# A nanobody against holo-[acyl-carrier-protein] synthase

This site on bacterial holo-[acyl-carrier-protein] synthase mixes charged and oily chemistry. Its helices and loops carry several arginines alongside aromatic rings and a glutamate, so a binder has to accommodate groups that prefer water next to groups that prefer burial.

Target sequence: MAVYGIGIDLVRVDRIGAGLQRWGARFLDRLFTPQEQQACSAKAAQVPCLAMRFAAKEAFAKALGTGIRAPLHWRDMEVRNDAAGRPYVVLSQRARRFVEERGVRSWHVSLTDDGLYGAAVVVLEGDPTDSSRTSDPHVTDGEEAEHHAPGNRLGNG

Starting nanobody: EVQLVESGGGQVETGGSLRLSCQASGSIDSIDLMAWFRQRPGKEREFVATIWTDDGDTTYGSSVKGRFTISRDNAKSTVYLQMNSLKPEDTAVYYCYAFTDYGESWGQGTQVTVSS

Here is the predicted structure of the unmutated complex.
Amino acid sequence: MAVYGIGIDLVRVDRIGAGLQRWGARFLDRLFTPQEQQACSAKAAQVPCLAMRFAAKEAFAKALGTGIRAPLHWRDMEVRNDAAGRPYVVLSQRARRFVEERGVRSWHVSLTDDGLYGAAVVVLEGDPTDSSRTSDPHVTDGEEAEHHAPGNRLGNG
Amino acid sequence: EVQLVESGGGQVETGGSLRLSCQASGSIDSIDLMAWFRQRPGKEREFVATIWTDDGDTTYGSSVKGRFTISRDNAKSTVYLQMNSLKPEDTAVYYCYAFTDYGESWGQGTQVTVSS
Repeated sequence: MAVYGIGIDLVRVDRIGAGLQRWGARFLDRLFTPQEQQACSAKAAQVPCLAMRFAAKEAFAKALGTGIRAPLHWRDMEVRNDAAGRPYVVLSQRARRFVEERGVRSWHVSLTDDGLYGAAVVVLEGDPTDSSRTSDPHVTDGEEAEHHAPGNRLGNG
Repeated sequence: EVQLVESGGGQVETGGSLRLSCQASGSIDSIDLMAWFRQRPGKEREFVATIWTDDGDTTYGSSVKGRFTISRDNAKSTVYLQMNSLKPEDTAVYYCYAFTDYGESWGQGTQVTVSS
């Protein structure tokens, strides 16, 4: 398993705040899943929480090299936390298929903020030559079928 | 940064039509959403229409729904507002808006006057 790609993103907290102030629920419903909205609303610092998740989604798309668009759209990615509080990204079925077809096998995320910026780094693991469309049985390493595990899908966030 | 330039404003009779254009330049890949707002005489600026740049999803203010259509030419990064069945109460300065990686950007506005 090799590094497929790395993405990093910085997001101004006040930009996210401006979006929330301008558009309210329309902004939230477009960019974040209900679980993410609830998780961030329970925190004393809602807007930094949203900024970090926004950054995570941008970083994921950068690591993949595709931008945020169907089938890897904003709500196709959901940032959760496990029981230890570690962040991980859950993909929708269509997004998971999309990244697996491109050779991605697993992914990892880390988040931070300083009150002014939210930041995220995403590491994708896999082999760019190991896609479902271009796989050659002669070079397959023997891992089975749609075998790919979604990133750090441990615990409940 | 993103710069927005509106055009297409002018004078038109009640029941007429007008098409506004807004051309974005600069860091246009950073634009998540474009919109039109308007400020009617003596009123605060109000939402007219939005379009998300990734999938073209649109929404409209209740006073213009069914009469106005927002659209986007992805190749030129231009957003349009087709205004049909115009009424005197549509008289306003119309502002183009973009939500970007750098925050909010506004155009300088274009005047639309609907004569009775």

All structures and outcomes here are computed, so each verdict reflects a prediction and not an assay. Residues are numbered sequentially along each chain, not by an antibody scheme. Every swap is made in the binder, and each design is built on and compared with the running best.

## 1. Tyr102 to Ser

Tyr102, in CDR3, makes a backbone hydrogen bond to target Arg12. With serine here, predicted binding is enhanced, and this design becomes the running best.

Ser102 keeps the bond, which needs no aromatic ring. The contacts do not explain the gain.

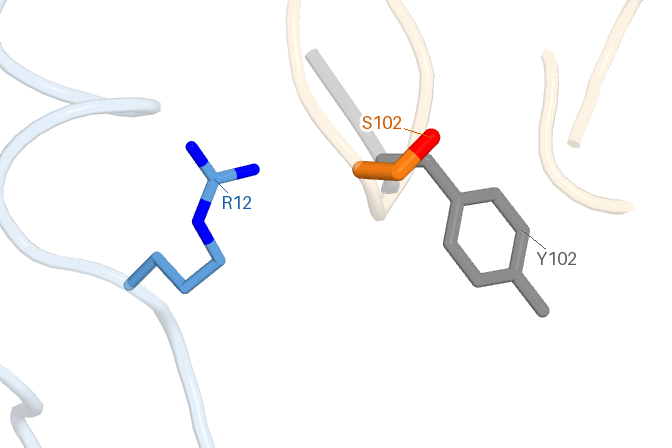
Tyr102 to Ser, with the old side chain in gray, the new one in orange and target Arg12 in blue. Throughout, dashed lines are the polar contacts of just the one model drawn; the text follows the consensus of the predictions, so the two can differ.

## 2. Ala35 to Val, Tyr97 to Asn, Ser102 to Asn

Ala35 in CDR1 and Tyr97 in CDR3 both rest against target Trp23, with Tyr97 also hydrogen bonding to it. Ser102 has its backbone bond to target Arg12. If these swaps are applied, predicted binding goes down sharply, and the running best stands.

The binder cannot be placed with confidence. Disturbing two neighbours of target Trp23 is a plausible cause, but no swap is isolated.

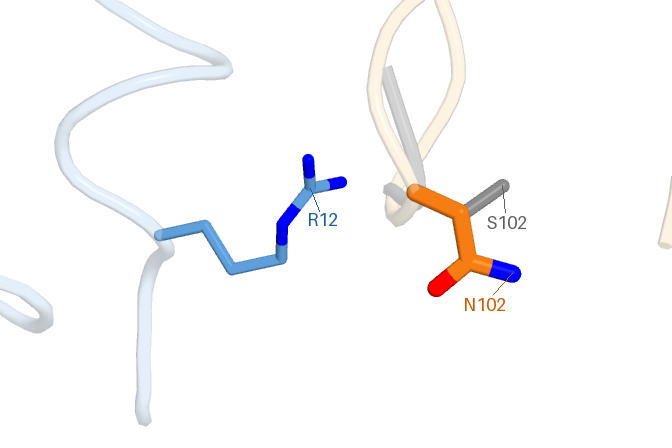
Ser102 to Asn, overlaid on the earlier pose, with target Arg12.

## 3. Tyr97 to Arg

Tyr97, which leans on and hydrogen bonds to target Trp23, now changes alone. Carrying arginine, the binder is expected to attach far less firmly, so tyrosine stays.

Again no reliable pose emerges. Arginine probably cannot replace the ring against the indole, and it would bring positive charge near target Arg22. Losing the tyrosine could also account for design 2.

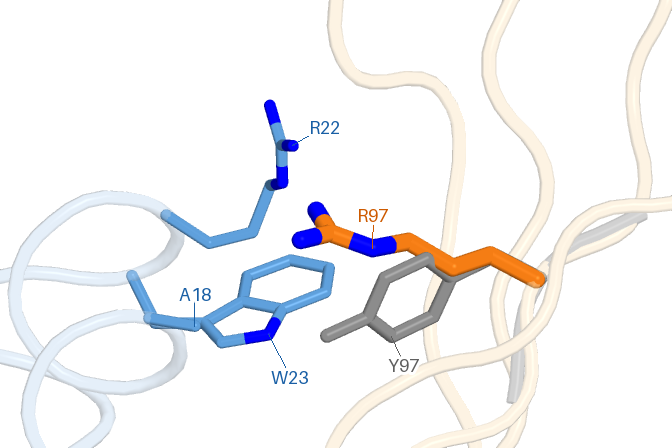
Tyr97 to Arg, overlaid on the earlier pose, with target Ala18, Arg22 and Trp23.

## 4. Asp54 to Val

Asp54, in CDR2, forms a salt bridge with target Arg30 and a hydrogen bond with target His73. Owing to the swap, the modelled complex weakens, and aspartate is retained.

Val54 lies against target Arg69 instead. In this setting, that contact seems too little to repay the lost polar bonds.

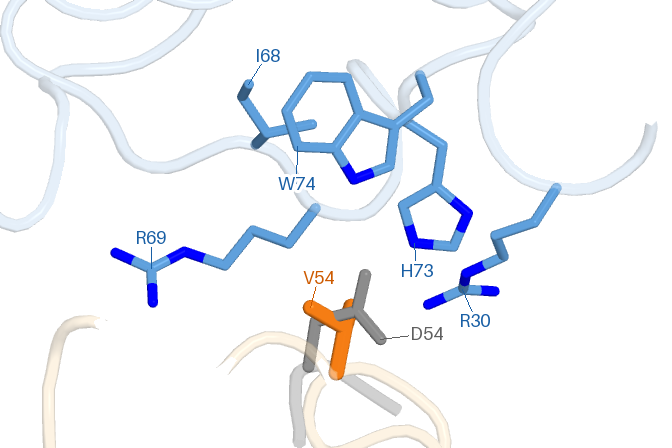
Asp54 to Val, with target Arg30, Arg69 and His73.

## 5. Glu104 to Asp

Glu104, in CDR3, touches target Ala18 and pairs with target Arg22. With the shorter acid here, predicted binding is greatly diminished, and the swap is dropped.

Asp104 keeps the salt bridge but loses target Ala18. Target Trp23 also loses its contact with binder Ala35 and its hydrogen bond with binder Tyr97, while gaining one with binder Thr50. Charge alone appears insufficient: glutamate's extra methylene may let the ion pair form without shifting the surrounding interface.

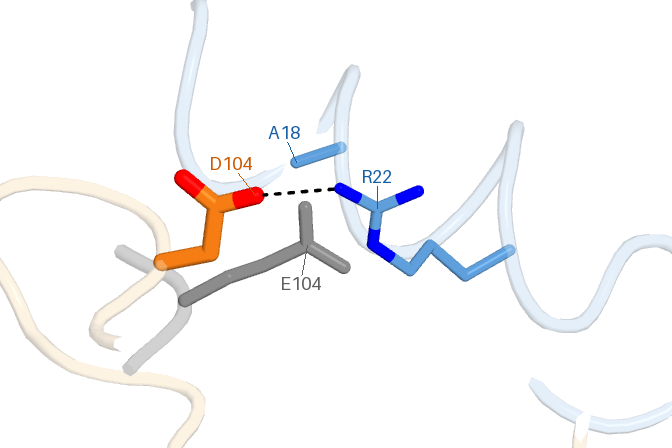
Glu104 to Asp, with target Ala18 and Arg22.

## 6. Asp32 to Val, Leu33 to Phe, Thr100 to Ser

In CDR1, Asp32 pairs with target Arg15 but sits near the like charge of target Glu58, and Leu33 touches target Trp23. Thr100, in CDR3, makes a backbone hydrogen bond to target Arg15. If these swaps are applied, predicted binding goes up sharply, giving a new running best.

Val32 nestles against target Phe54 and Trp74, Phe33 meets target Trp23 and Phe27, and Ser100 has no lasting contact. Binder Phe99 gains target Ile16, although binder Asp101 now approaches target Asp9. Covering aromatic surface and removing an acid near target Glu58 probably outweigh the lost salt bridge, but the credit belongs to the swaps as a set.

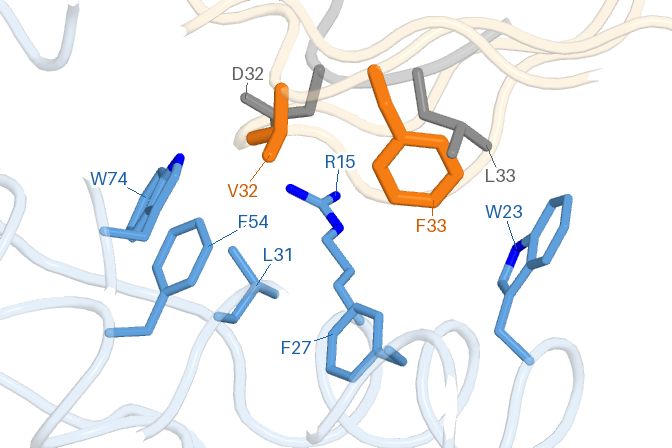
Asp32 to Val and Leu33 to Phe, with target Arg15, Trp23, Phe27, Phe54 and Trp74.

## 7. Asp29 to Ser, Asp54 to Val, Asp101 to Arg

Asp29, in CDR1, has no stable contact. Asp54 now touches target Ile68 and Trp74 and bonds with target Arg30, His73 and the Ala70 backbone. Asp101, in CDR3, lies near target Asp9 and Glu58. Carrying these swaps, the binder is predicted to attach about as firmly as before, and none is kept.

Ser29 remains uninvolved, while Val54 contacts target Ile68, Arg69, His73 and Trp74. Arg101 pairs with target Asp9 and hydrogen bonds to the backbone of target Leu10, but approaches the positive target Lys62. Gains and costs may cancel.

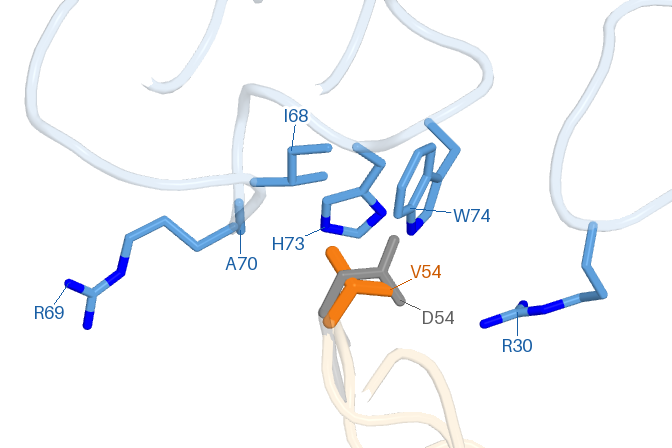
Asp54 to Val, with target Arg30, Ile68, Arg69, His73 and Trp74.

## 8. Asp57 to Gln, Thr59 to Glu, Phe99 to Glu

In CDR2, Asp57 pairs with target Arg30 and Thr59 grazes target Arg26. Phe99, in CDR3, covers target Arg15, Ile16, Gly19 and Phe27. Owing to these swaps, the computed complex weakens greatly, and the running best stands.

Glu59 and Glu99 form salt bridges with target Arg26 and Arg15 respectively, while Gln57 only brushes target Arg30. Binder Glu104 also loses its packing. The new ion pairs apparently cannot repay the missing ring and the broken bridge, though the individual costs are unresolved.

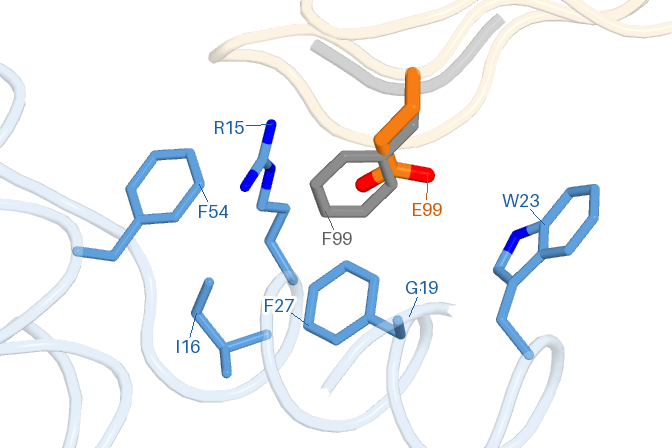
Phe99 to Glu, with target Arg15, Ile16, Gly19 and Phe27.

## 9. Trp52 to Tyr, Tyr97 to Gln, Phe99 to Met

Trp52, in CDR2, lies on target Arg30 and Leu31. Tyr97 engages target Arg22 and Trp23, and Phe99 covers the patch around target Gly19. With all three replaced, predicted binding is greatly diminished, and the original rings stay.

The pose is too uncertain to assign contacts. The loss fits the earlier Tyr97 replacements, although the other swaps may contribute.

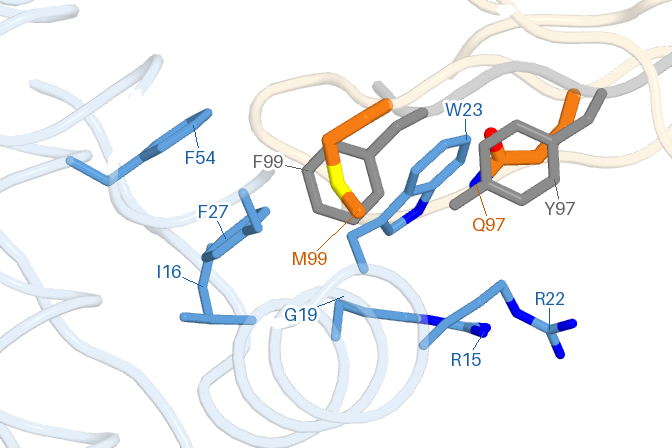
Phe99 to Met and Tyr97 to Gln, with target Arg15, Gly19, Arg22, Trp23 and Phe27.

## 10. Asp54 to Val

Asp54 bridges to target Arg30 and engages target Ile68, Ala70, His73 and Trp74. If valine alone is introduced into the present running best, predicted binding stays roughly flat, and aspartate remains.

Val54 fits against target Ile68, Arg69, His73 and Trp74. This packing is broader than in design 4 and may now offset the lost polar bonds. The cost of a swap can depend on the rest of the binder.

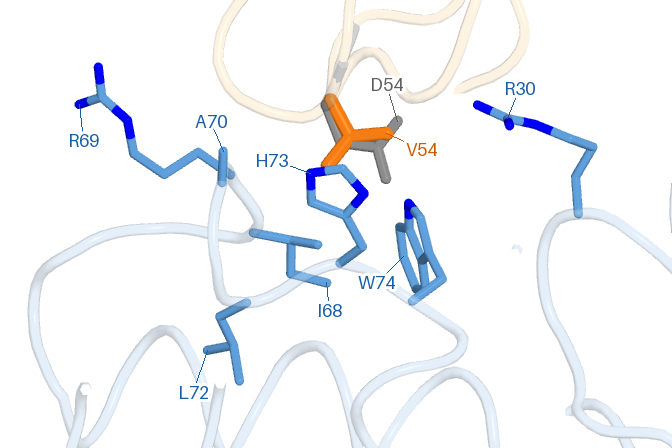
Asp54 to Val, with target Arg30, Ile68, Arg69, Ala70, His73 and Trp74.

## 11. Ile28 to Val, Thr53 to Ser, Asp101 to Ser

Ile28 in CDR1 and Thr53 in CDR2 make no persistent contact, while Asp101 sits near target Asp9 and Glu58. Carrying these swaps, the binder is expected to attach more firmly, and it becomes the running best.

Val28 stays off the target, Ser53 skims target Arg69, and Ser101 lightly touches target Phe54 and Glu58. Binder Asp54 gains packing against target His73. Ser101 plausibly relieves repulsion without creating a new one, as Arg101 may have done, but its contribution is not isolated.

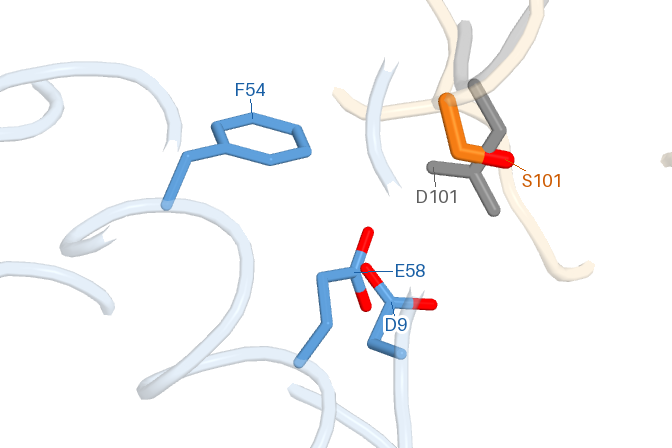
Asp101 to Ser, with target Asp9, Phe54 and Glu58.

## 12. Ser53 to Lys

Ser53 has only a glancing contact with target Arg69. After the swap, the modelled complex holds about as well as before, and serine is retained.

Lys53 finds no regular partner, and binder Asp54 loses its backbone bond with target Ala70. Neither that bond nor this side chain seems decisive.

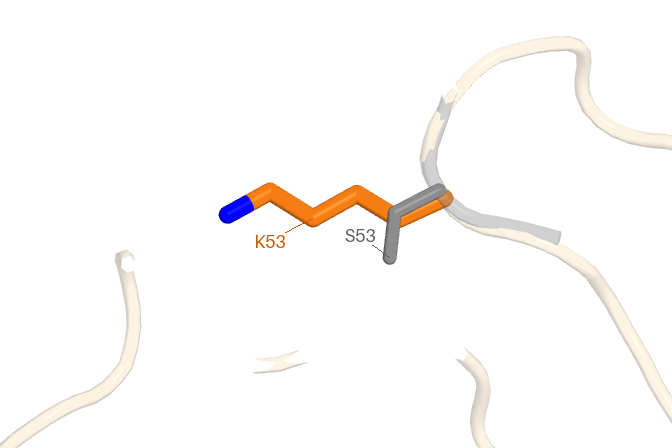
Ser53 to Lys, with no target residue close enough to draw.

## 13. Asp55 to Tyr

Asp55, in CDR2, forms a salt bridge with target Arg30. With tyrosine here, predicted binding is essentially unaffected, and the swap is not carried forward.

Tyr55 rests on target His73, to which binder Asp54 gains a backbone hydrogen bond. These contacts may compensate, and binder Asp54 and Asp57 remain to pair with target Arg30.

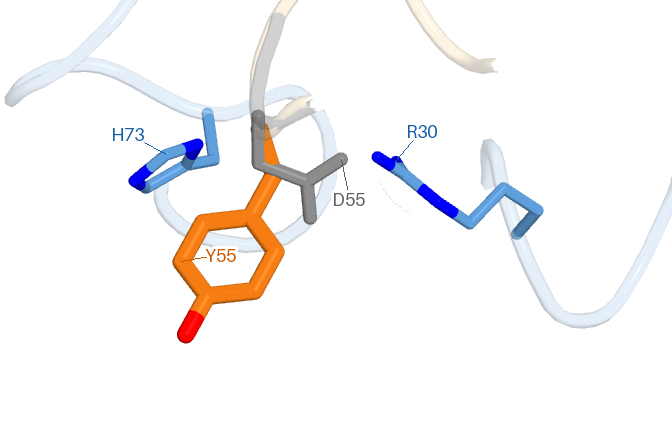
Asp55 to Tyr, with target Arg30 and His73.

## 14. Phe33 to Val

Phe33 sits against target Trp23. If valine takes its place, predicted binding goes down steeply, so phenylalanine stays.

Val33 still touches target Trp23, but its neighbours rearrange. Binder Val32 trades target Phe54 for Leu31, binder Trp52 moves from target Leu31 to Trp23 and Phe27, and binder Asp54 loses target Ile68. The larger side chain probably fills space that keeps those neighbours in position.

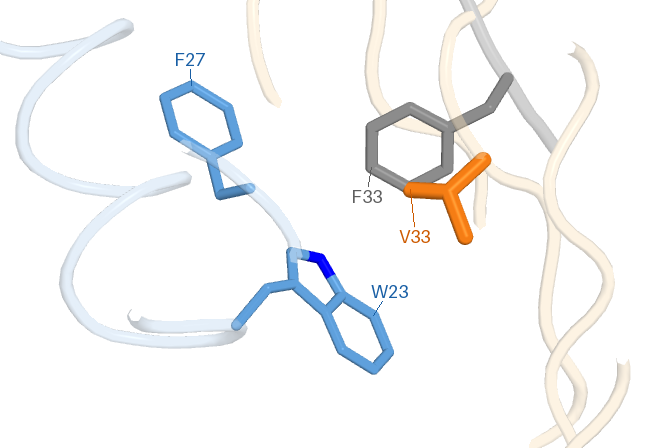
Phe33 to Val, with target Trp23 and Phe27.

## 15. Ala35 to Pro, Asp54 to Gln, Gly103 to Asp

Ala35 touches target Trp23, and Asp54 engages target Arg30, Ile68, Ala70, His73 and Trp74. Gly103, in CDR3, just reaches target Arg15. Owing to these swaps, the predicted complex weakens severely, and all are discarded.

No dependable pose is available. Proline may distort the backbone beside target Trp23, but the other swaps cannot be excluded as causes.

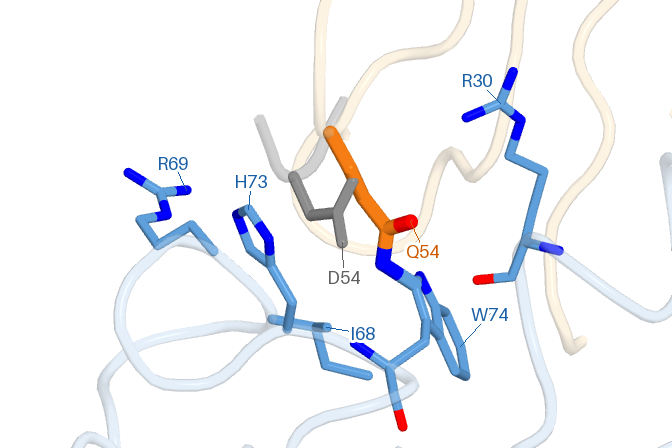
Asp54 to Gln, with target Arg30, Ile68, His73 and Trp74.

## The resulting binder

Design 11 is the overall best, with predicted binding far better than the start. It combines Tyr102 to Ser from design 1; Asp32 to Val, Leu33 to Phe and Thr100 to Ser from design 6; and its own Ile28 to Val, Thr53 to Ser and Asp101 to Ser.

Final sequence: EVQLVESGGGQVETGGSLRLSCQASGSVDSIVFMAWFRQRPGKEREFVATIWSDDGDTTYGSSVKGRFTISRDNAKSTVYLQMNSLKPEDTAVYYCYAFSSSGESWGQGTQVTVSS

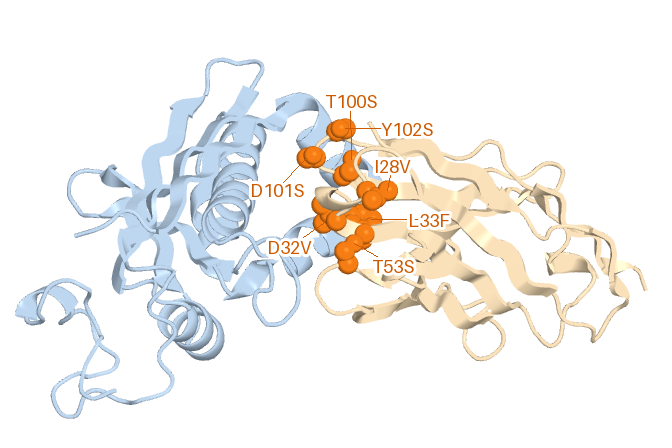
The final complex, with the target in pale blue, the binder in pale orange and side chains that differ from the start as orange spheres.

## What this target wants

The predictions favor a snug, largely aromatic enclosure for target Trp23. In the confidently modelled final interface, binder Phe33, Ala35, Phe37, Phe47, Thr50 and Tyr97 provide it, and single swaps support bulk at 33 and tyrosine at 97. Binder Val32, Trp52 and Phe99 extend the nonpolar cover, though their evidence comes from combined swaps.

Acids are favored where they reach arginines: binder Glu104 for target Arg22, and binder Asp54, Asp55 and Asp57 for target Arg30. Binder position 53 tolerates lysine and 55 tyrosine, while 54 accepts valine only where broader packing accompanies it. Near target Glu58, the better designs carry neutral residues at binder positions 32 and 101.

The predictions argue against shortening Glu104, shrinking Phe33, replacing Tyr97, or trading the binder's aromatic packing for extra salt bridges simply because the target is rich in arginine.